# Substitutions in a minibinder against a bacterial RNA-binding protein

The target is a bacterial RNA-binding protein.

Target sequence: MTSENYLSQTRELAGVPVNVTSYKIGDRFYCHVSSVDPGATIARVEAASSAAAETLALGKAAARLSGKRG

Starting binder: LRRRLVRAGRRLRRVLRRSKSPRLRRKGRIVRRELNRVIRAMRRGAPEAEIKRRLRNFLHAASQSEAAAEALGDREAERYAGTLISYNKKMLA

Predicted starting complex, target first:
Amino acid sequence: MTSENYLSQTRELAGVPVNVTSYKIGDRFYCHVSSVDPGATIARVEAASSAAAETLALGKAAARLSGKRG
Amino acid sequence: LRRRLVRAGRRLRRVLRRSKSPRLRRKGRIVRRELNRVIRAMRRGAPEAEIKRRLRNFLHAASQSEAAAEALGDREAERYAGTLISYNKKMLA
Repeated sequence: MTSENYLSQTRELAGVPVNVTSYKIGDRFYCHVSSVDPGATIARVEAASSAAAETLALGKAAARLSGKRG
Repeated sequence: LRRRLVRAGRRLRRVLRRSKSPRLRRKGRIVRRELNRVIRAMRRGAPEAEIKRRLRNFLHAASQSEAAAEALGDREAERYAGTLISYNKKMLA
């Protein structure tokens, strides 16, 4: 089994620099959002499409970074 | 960086092999396989494209291990997987 369509880019999310990593294995799409430093995973999802995986991962990461624990 | 990646992979494999969870032990076997593939490609002096392909497969194995560890509440395995993921991404940069 081999990963395909690998993409990784740095974005800013809620004022925090993050890495958004996307790839496909078989019929499943994966997206990770992690902090740039120290690289800790903030959110990861698996979905039926690349767009769905990215949207869900970004949403989860944004919620976690916005601090629901105010 | 190569040495840190290999060390991180071996540490994650060790933690996964010790787990009471069959799911995590299986992830450990996959991590071992992908680590060996990366090491072999590097030792042979394989083209950069091939090494990066192996690193992407290794990244996925580490990510699946992190997800499984998180789901099972195994914070140690989750932390070791996170470290490997970080080094793997630096190698891919």

All structures and binding outcomes here are computed predictions, not measurements.

## Binder helices 3 and 4

Does a candidate with E66→D, A67→S and E70→R gain or lose affinity? It is predicted to lose affinity. Helix 3 gets a shorter acid, a hydroxyl and a reversed charge. Neither this candidate nor the starting binder docks convincingly, so contacts cannot explain the loss.

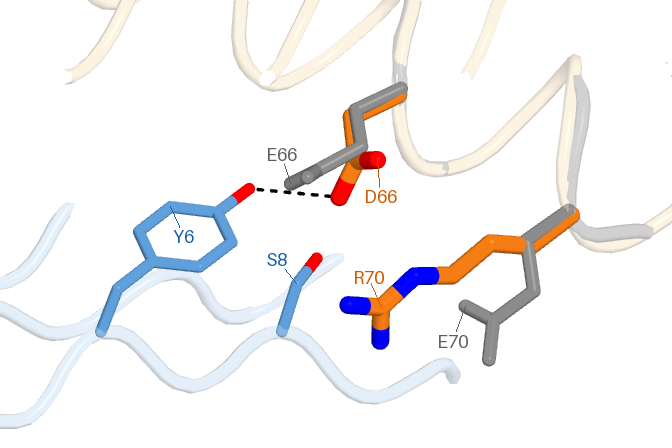
E66→D and E70→R near target Y6 and S8, with the old binder overlaid on the new pose, old side chains gray, new ones orange and target residues blue. Here and below, any dashes link polar atoms that lie close in one sampled model; only those that persist from model to model count as bonds in the text.

Do E66→L, A67→S, I85→R and L92→F raise binding? No, they lower predicted binding. Helix 3 gives up an acid, while helix 4 gains a positive charge and an aromatic ring. There is again no reliable pose to interpret.

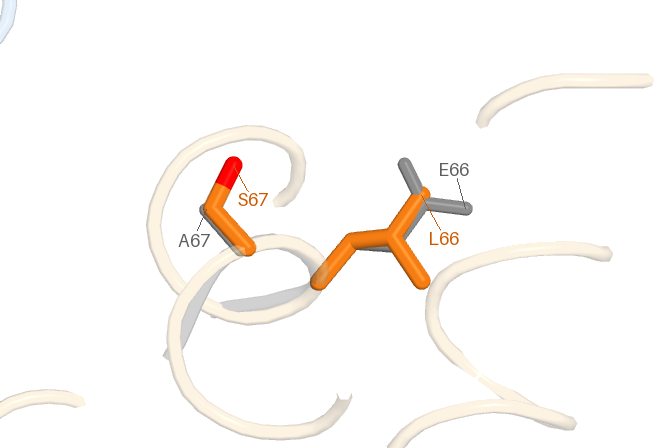
E66→L and A67→S, with the old binder overlaid on the new pose and no target residue near enough to draw.

Do S63→A, E70→R and K89→A undermine the current lead, still the starting binder? Yes, predicted binding falls. The alanines remove two potential hydrogen-bonding groups, but with the binder's placement unresolved, no substitution can be singled out.

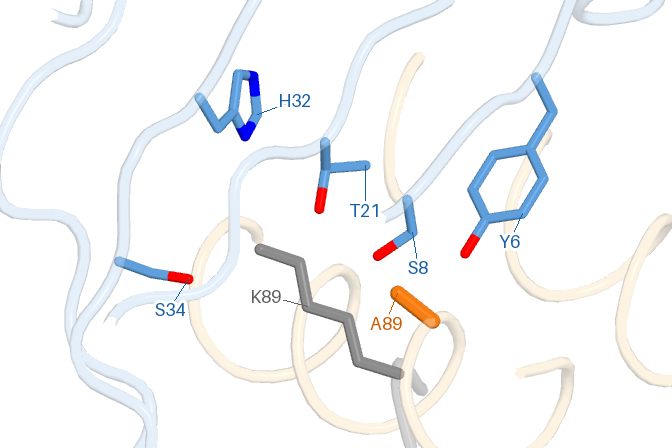
K89→A with target Y6, S8, T21, H32 and S34.

Do R56→Y, N57→R and A67→R compromise binding? No, the candidate roughly matches the current lead in the predictions and does not replace it. Contacts do emerge: binder Y56 rests against target Y6 and Y23, and binder R57 grazes target I25. Binder R67, however, lies near target R44, and repulsion may offset the aromatic packing.

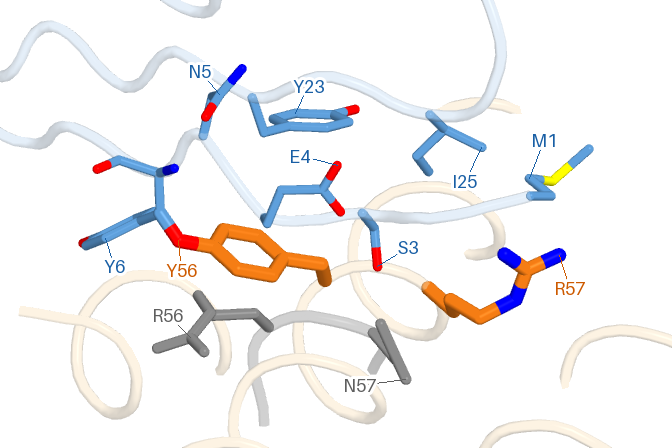
R56→Y and N57→R with target N5, Y6, Y23 and I25.

Would L92→S count as affinity maturation? No, it erodes predicted affinity. Made alone, this substitution suggests that a small polar residue suits this helix 4 position less than leucine does, though no dependable pose shows why.

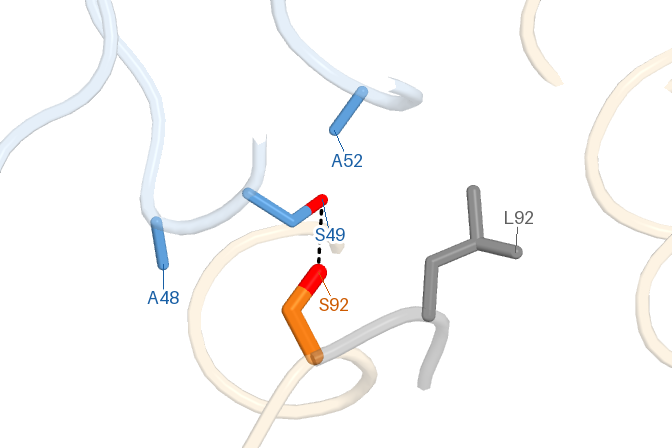
L92→S near target A48, S49 and A52, with the old binder overlaid on the new pose.

Do N57→Y, E66→Q and I85→N affect binding? They seem to: modelled binding weakens. The candidate adds a ring, neutralizes an acid and makes a hydrophobic position polar. Its docking remains uncertain, leaving the cause open.

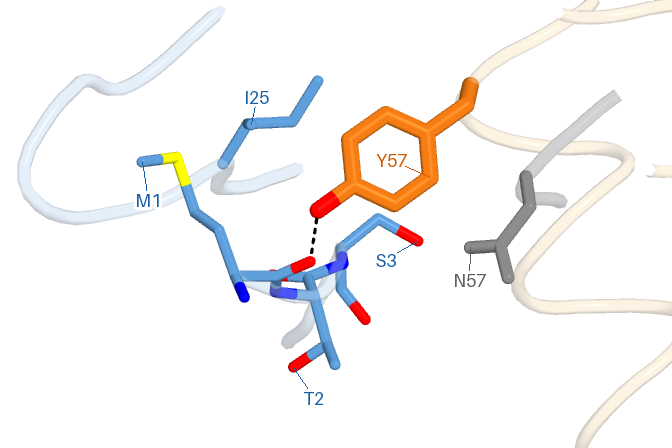
N57→Y with target M1, T2, S3 and I25.

## Around the target's N-terminal end

Does a candidate with L35→H, N57→L and E76→R gain or lose affinity? It gains a great deal of predicted affinity and becomes the current lead. The binder now settles into a pose with its L57, on helix 3, against target T2 and S3. Binder H35 (helix 2) and R76 (helix 4) make no lasting target contact. Leucine's nonpolar surface may help seat the helix, but indirect effects of the other two could matter as well.

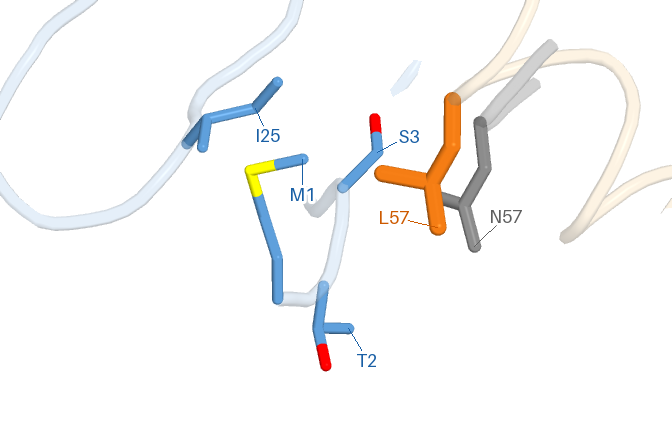
N57→L with target M1, T2, S3 and I25.

Do R13→E, R56→M and I85→L raise binding? They do in the model, and all three are kept. Binder R56 lay against target Y6 alone, whereas M56 also reaches N5 and Y23, plausibly because flexible, uncharged methionine fits among the rings. Binder L57 moves from target T2 and S3 to I25, and binder L59 now meets both tyrosines.

Binder L85 brushes target H32 as well as T41, which I85 already grazed, while position 13 on helix 1 stays out of contact. The broader hydrophobic patch is a likely explanation, though no substitution is isolated.

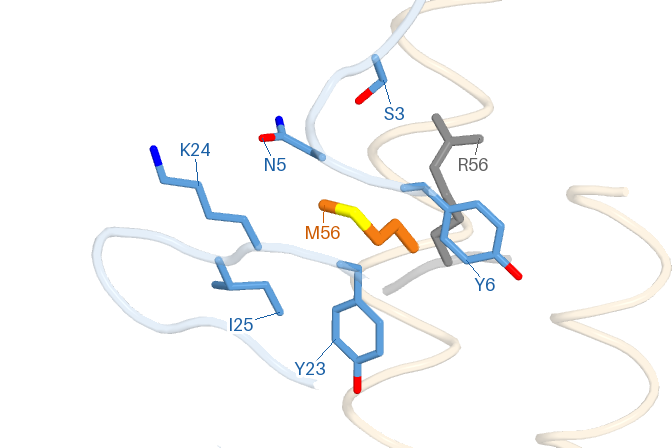
R56→M with target N5, Y6, Y23 and I25.

## The target's strands and the binder's C-terminal end

Do S63→Q, E66→D, A67→Y and K89→L undermine what the current lead does well? Yes, predicted binding drops sharply, and no reliable pose remains. In the current lead, binder S63 and K89 both hydrogen-bond to target H32, and K89 lies along T21 and H32. Binder E66 hydrogen-bonds to target T41 and forms a salt bridge with R44, against which binder A67 sits.

Leucine cannot supply lysine's hydrogen bond, aspartate has less reach than glutamate, and glutamine and tyrosine may crowd places that small residues filled. Any of these could contribute.

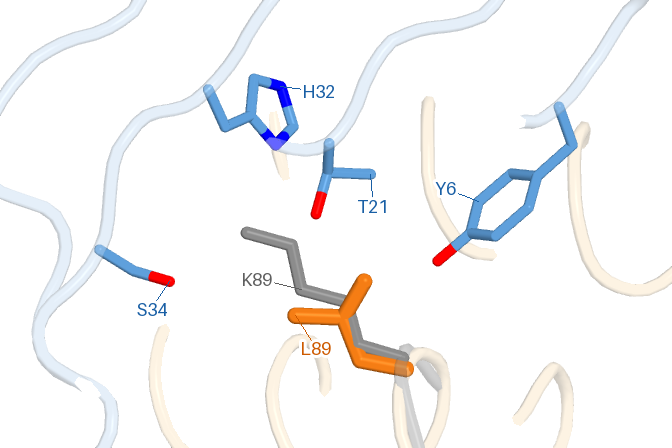
K89→L with target Y6, T21, H32 and S34, the candidate overlaid on the earlier pose.

Does S65→A compromise binding? No, it is a predicted improvement and joins the current lead. Neither residue steadily touches the target, so contacts do not explain the gain. Alanine favors helices more than serine does and may stabilize helix 3.

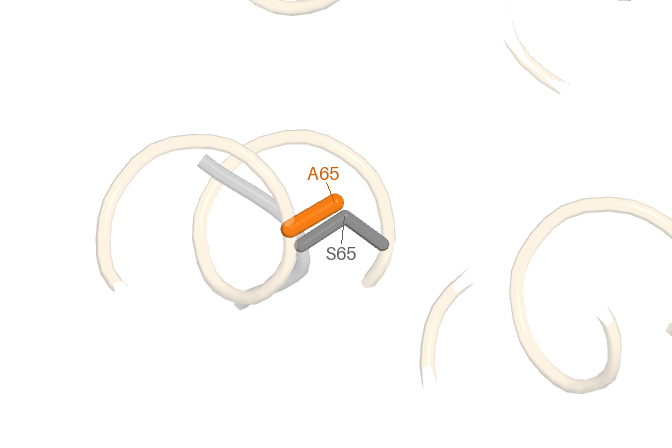
S65→A, with no target residue near enough to draw.

Would G9→A, F58→H, L92→M and A93→M count as affinity maturation? Yes, computed affinity rises, and all four carry forward. Binder M92 keeps leucine's packing against target Y6, and the terminal M93 lightly touches target M1, where alanine had no stable contact. Binder positions 9 and 58 stay off the interface. These small contact changes hardly explain the gain, and replacing glycine may also firm up helix 1.

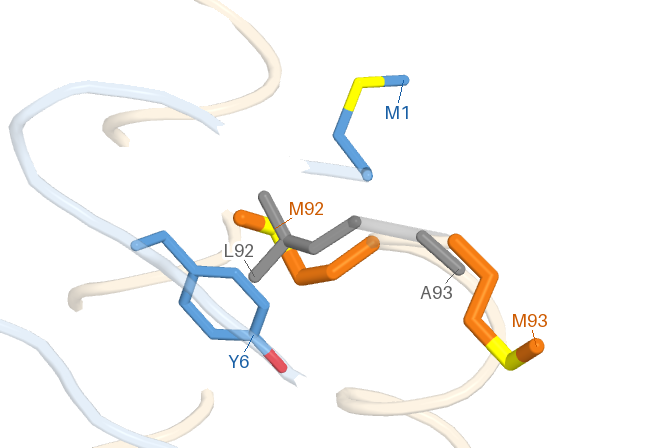
L92→M and A93→M with target M1 and Y6.

Does M93→F affect binding? It seems to: predicted binding weakens. The binder's last residue trades a glancing contact with target M1 for an equally faint one with S8. A rigid ring may fit this edge less readily than methionine, but the contacts offer little evidence.

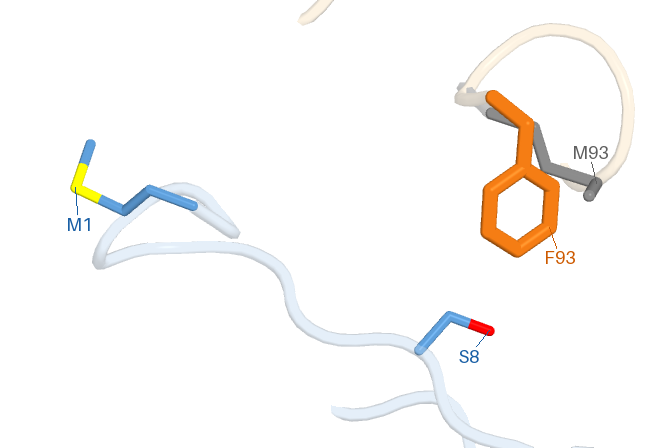
M93→F with target M1 and S8.

## Around target R44, H32 and the tyrosines

Does a candidate with L59→G, E66→M and E70→D gain or lose affinity? It loses much of its predicted affinity. Binder G59 gives up leucine's packing on target Y6 and Y23. Binder M66 still lies against target T41 and R44, but without glutamate's hydrogen bond and salt bridge. Binder D70 pairs with target K60 and R64, whereas E70 paired with R44.

The pose shifts: binder M56 leaves target N5 and picks up S3 and I25, binder L57 loses I25, and binder S63 gains a backbone hydrogen bond with target R44. These new contacts apparently cannot replace the lost packing and both salt bridges to R44.

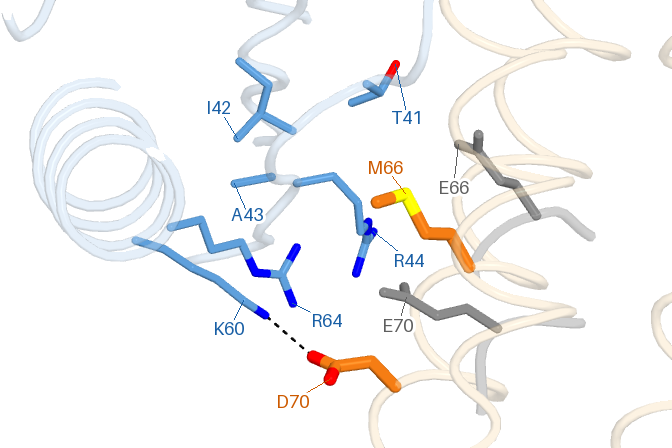
E66→M and E70→D with target T41, R44, K60 and R64.

Do S63→F, L85→I, K89→T and M92→L raise binding? No, they greatly lower predicted binding, and the docking becomes uncertain. Binder positions 85 and 92 merely return to residues that better-bound designs than the start have carried. Suspicion therefore falls on the two partners of target H32: phenylalanine is bulky and lacks serine's hydroxyl, and threonine lacks lysine's reach.

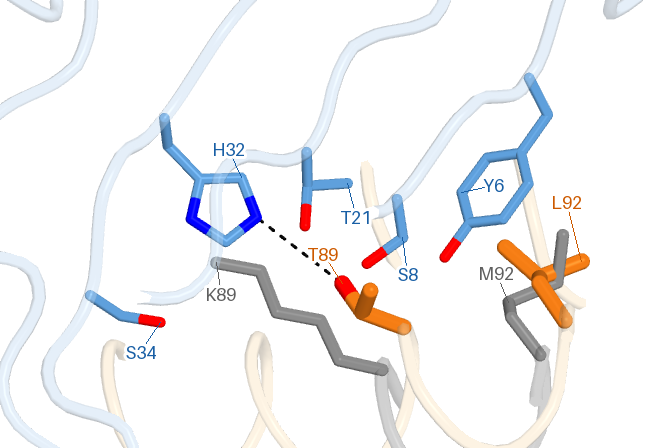
K89→T and M92→L with target Y6, T21, H32 and S34.

Do R32→D, M56→R and H60→Q undermine the current lead? Yes, severely, according to the predictions. Binder R56 keeps target N5 and gains I25 and a hydrogen bond to the K24 backbone, but loses both tyrosines. Binder Q60 retains histidine's packing on target I25 and Y30, yet abandons Y23 and hydrogen-bonds to Y30 instead.

Binder L59 also loses target Y6, while binder position 32 makes no steady contact either way. Pulling away from Y6 and Y23 probably costs more than the new hydrogen bonds return.

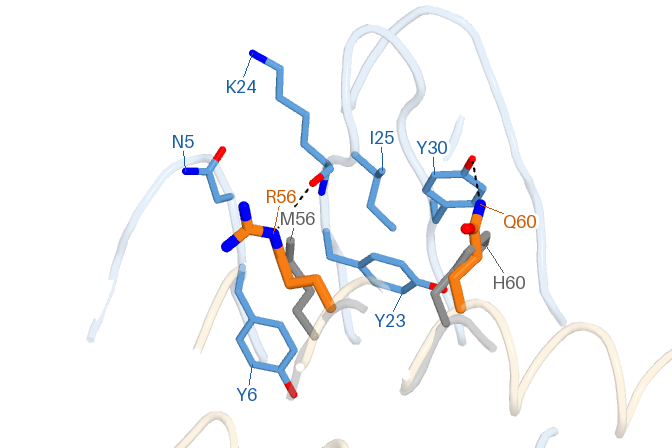
M56→R and H60→Q with target Y6, Y23, K24, I25 and Y30.

Do M56→F, L57→A, K89→V and M93→L compromise binding? Yes, modelled binding falls steeply, with no trustworthy pose. Phenylalanine may not reproduce methionine's fit against target N5, Y6 and Y23, alanine offers I25 less surface, and valine cannot hydrogen-bond to H32. Binder M93 had only brushed target M1. The individual effects cannot be separated.

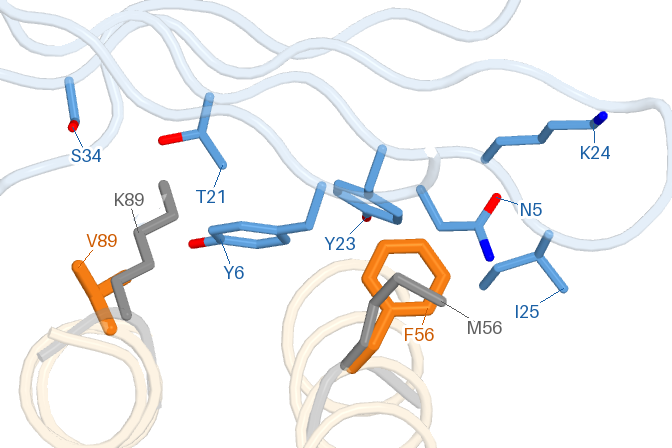
M56→F and K89→V with target Y6, T21 and Y23, the candidate overlaid on the earlier pose.

## What the predictions favor

The best design carries G9→A, R13→E, L35→H, R56→M, N57→L, F58→H, S65→A, E76→R, I85→L, L92→M and A93→M. It is predicted to bind far better than the start, with a confidently modelled interface.

Final binder: LRRRLVRAARRLERVLRRSKSPRLRRKGRIVRREHNRVIRAMRRGAPEAEIKRRLMLHLHAASQAEAAAEALGDRRAERYAGTLLSYNKKMMM

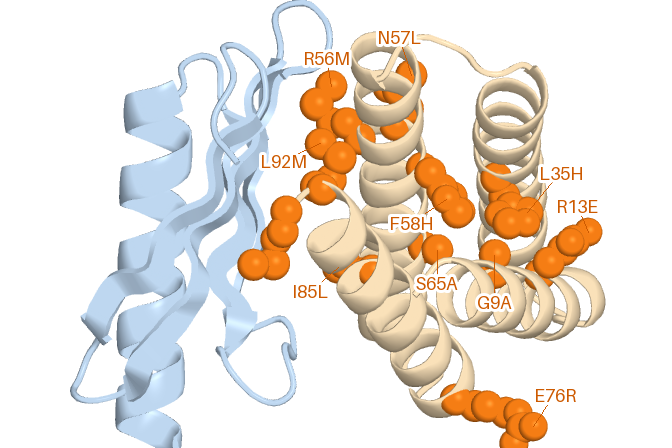
The final complex, with the target pale blue, the binder pale orange and side chains that differ from the start as orange spheres.

The predictions favor nonring hydrophobic side chains around target Y6, Y23 and I25, supplied by binder M56, L57, L59 and M92. Binder H60 adds packing on target Y23, I25 and Y30 and a hydrogen bond to Y23, while binder K52 rests on target M1.

Target H32 is served by a small hydroxyl at binder 63 and a long lysine at 89. Target R44 is matched by glutamates at binder 66 and 70, with a small alanine at 67. Away from the interface, alanine is preferred to serine at binder 65.

The predictions argue against serine at binder 92 and phenylalanine at 93. Less certainly, since these substitutions came in groups, they discourage removing the partners of target H32 or R44, placing positive charge beside R44, and stripping packing from the target's tyrosines.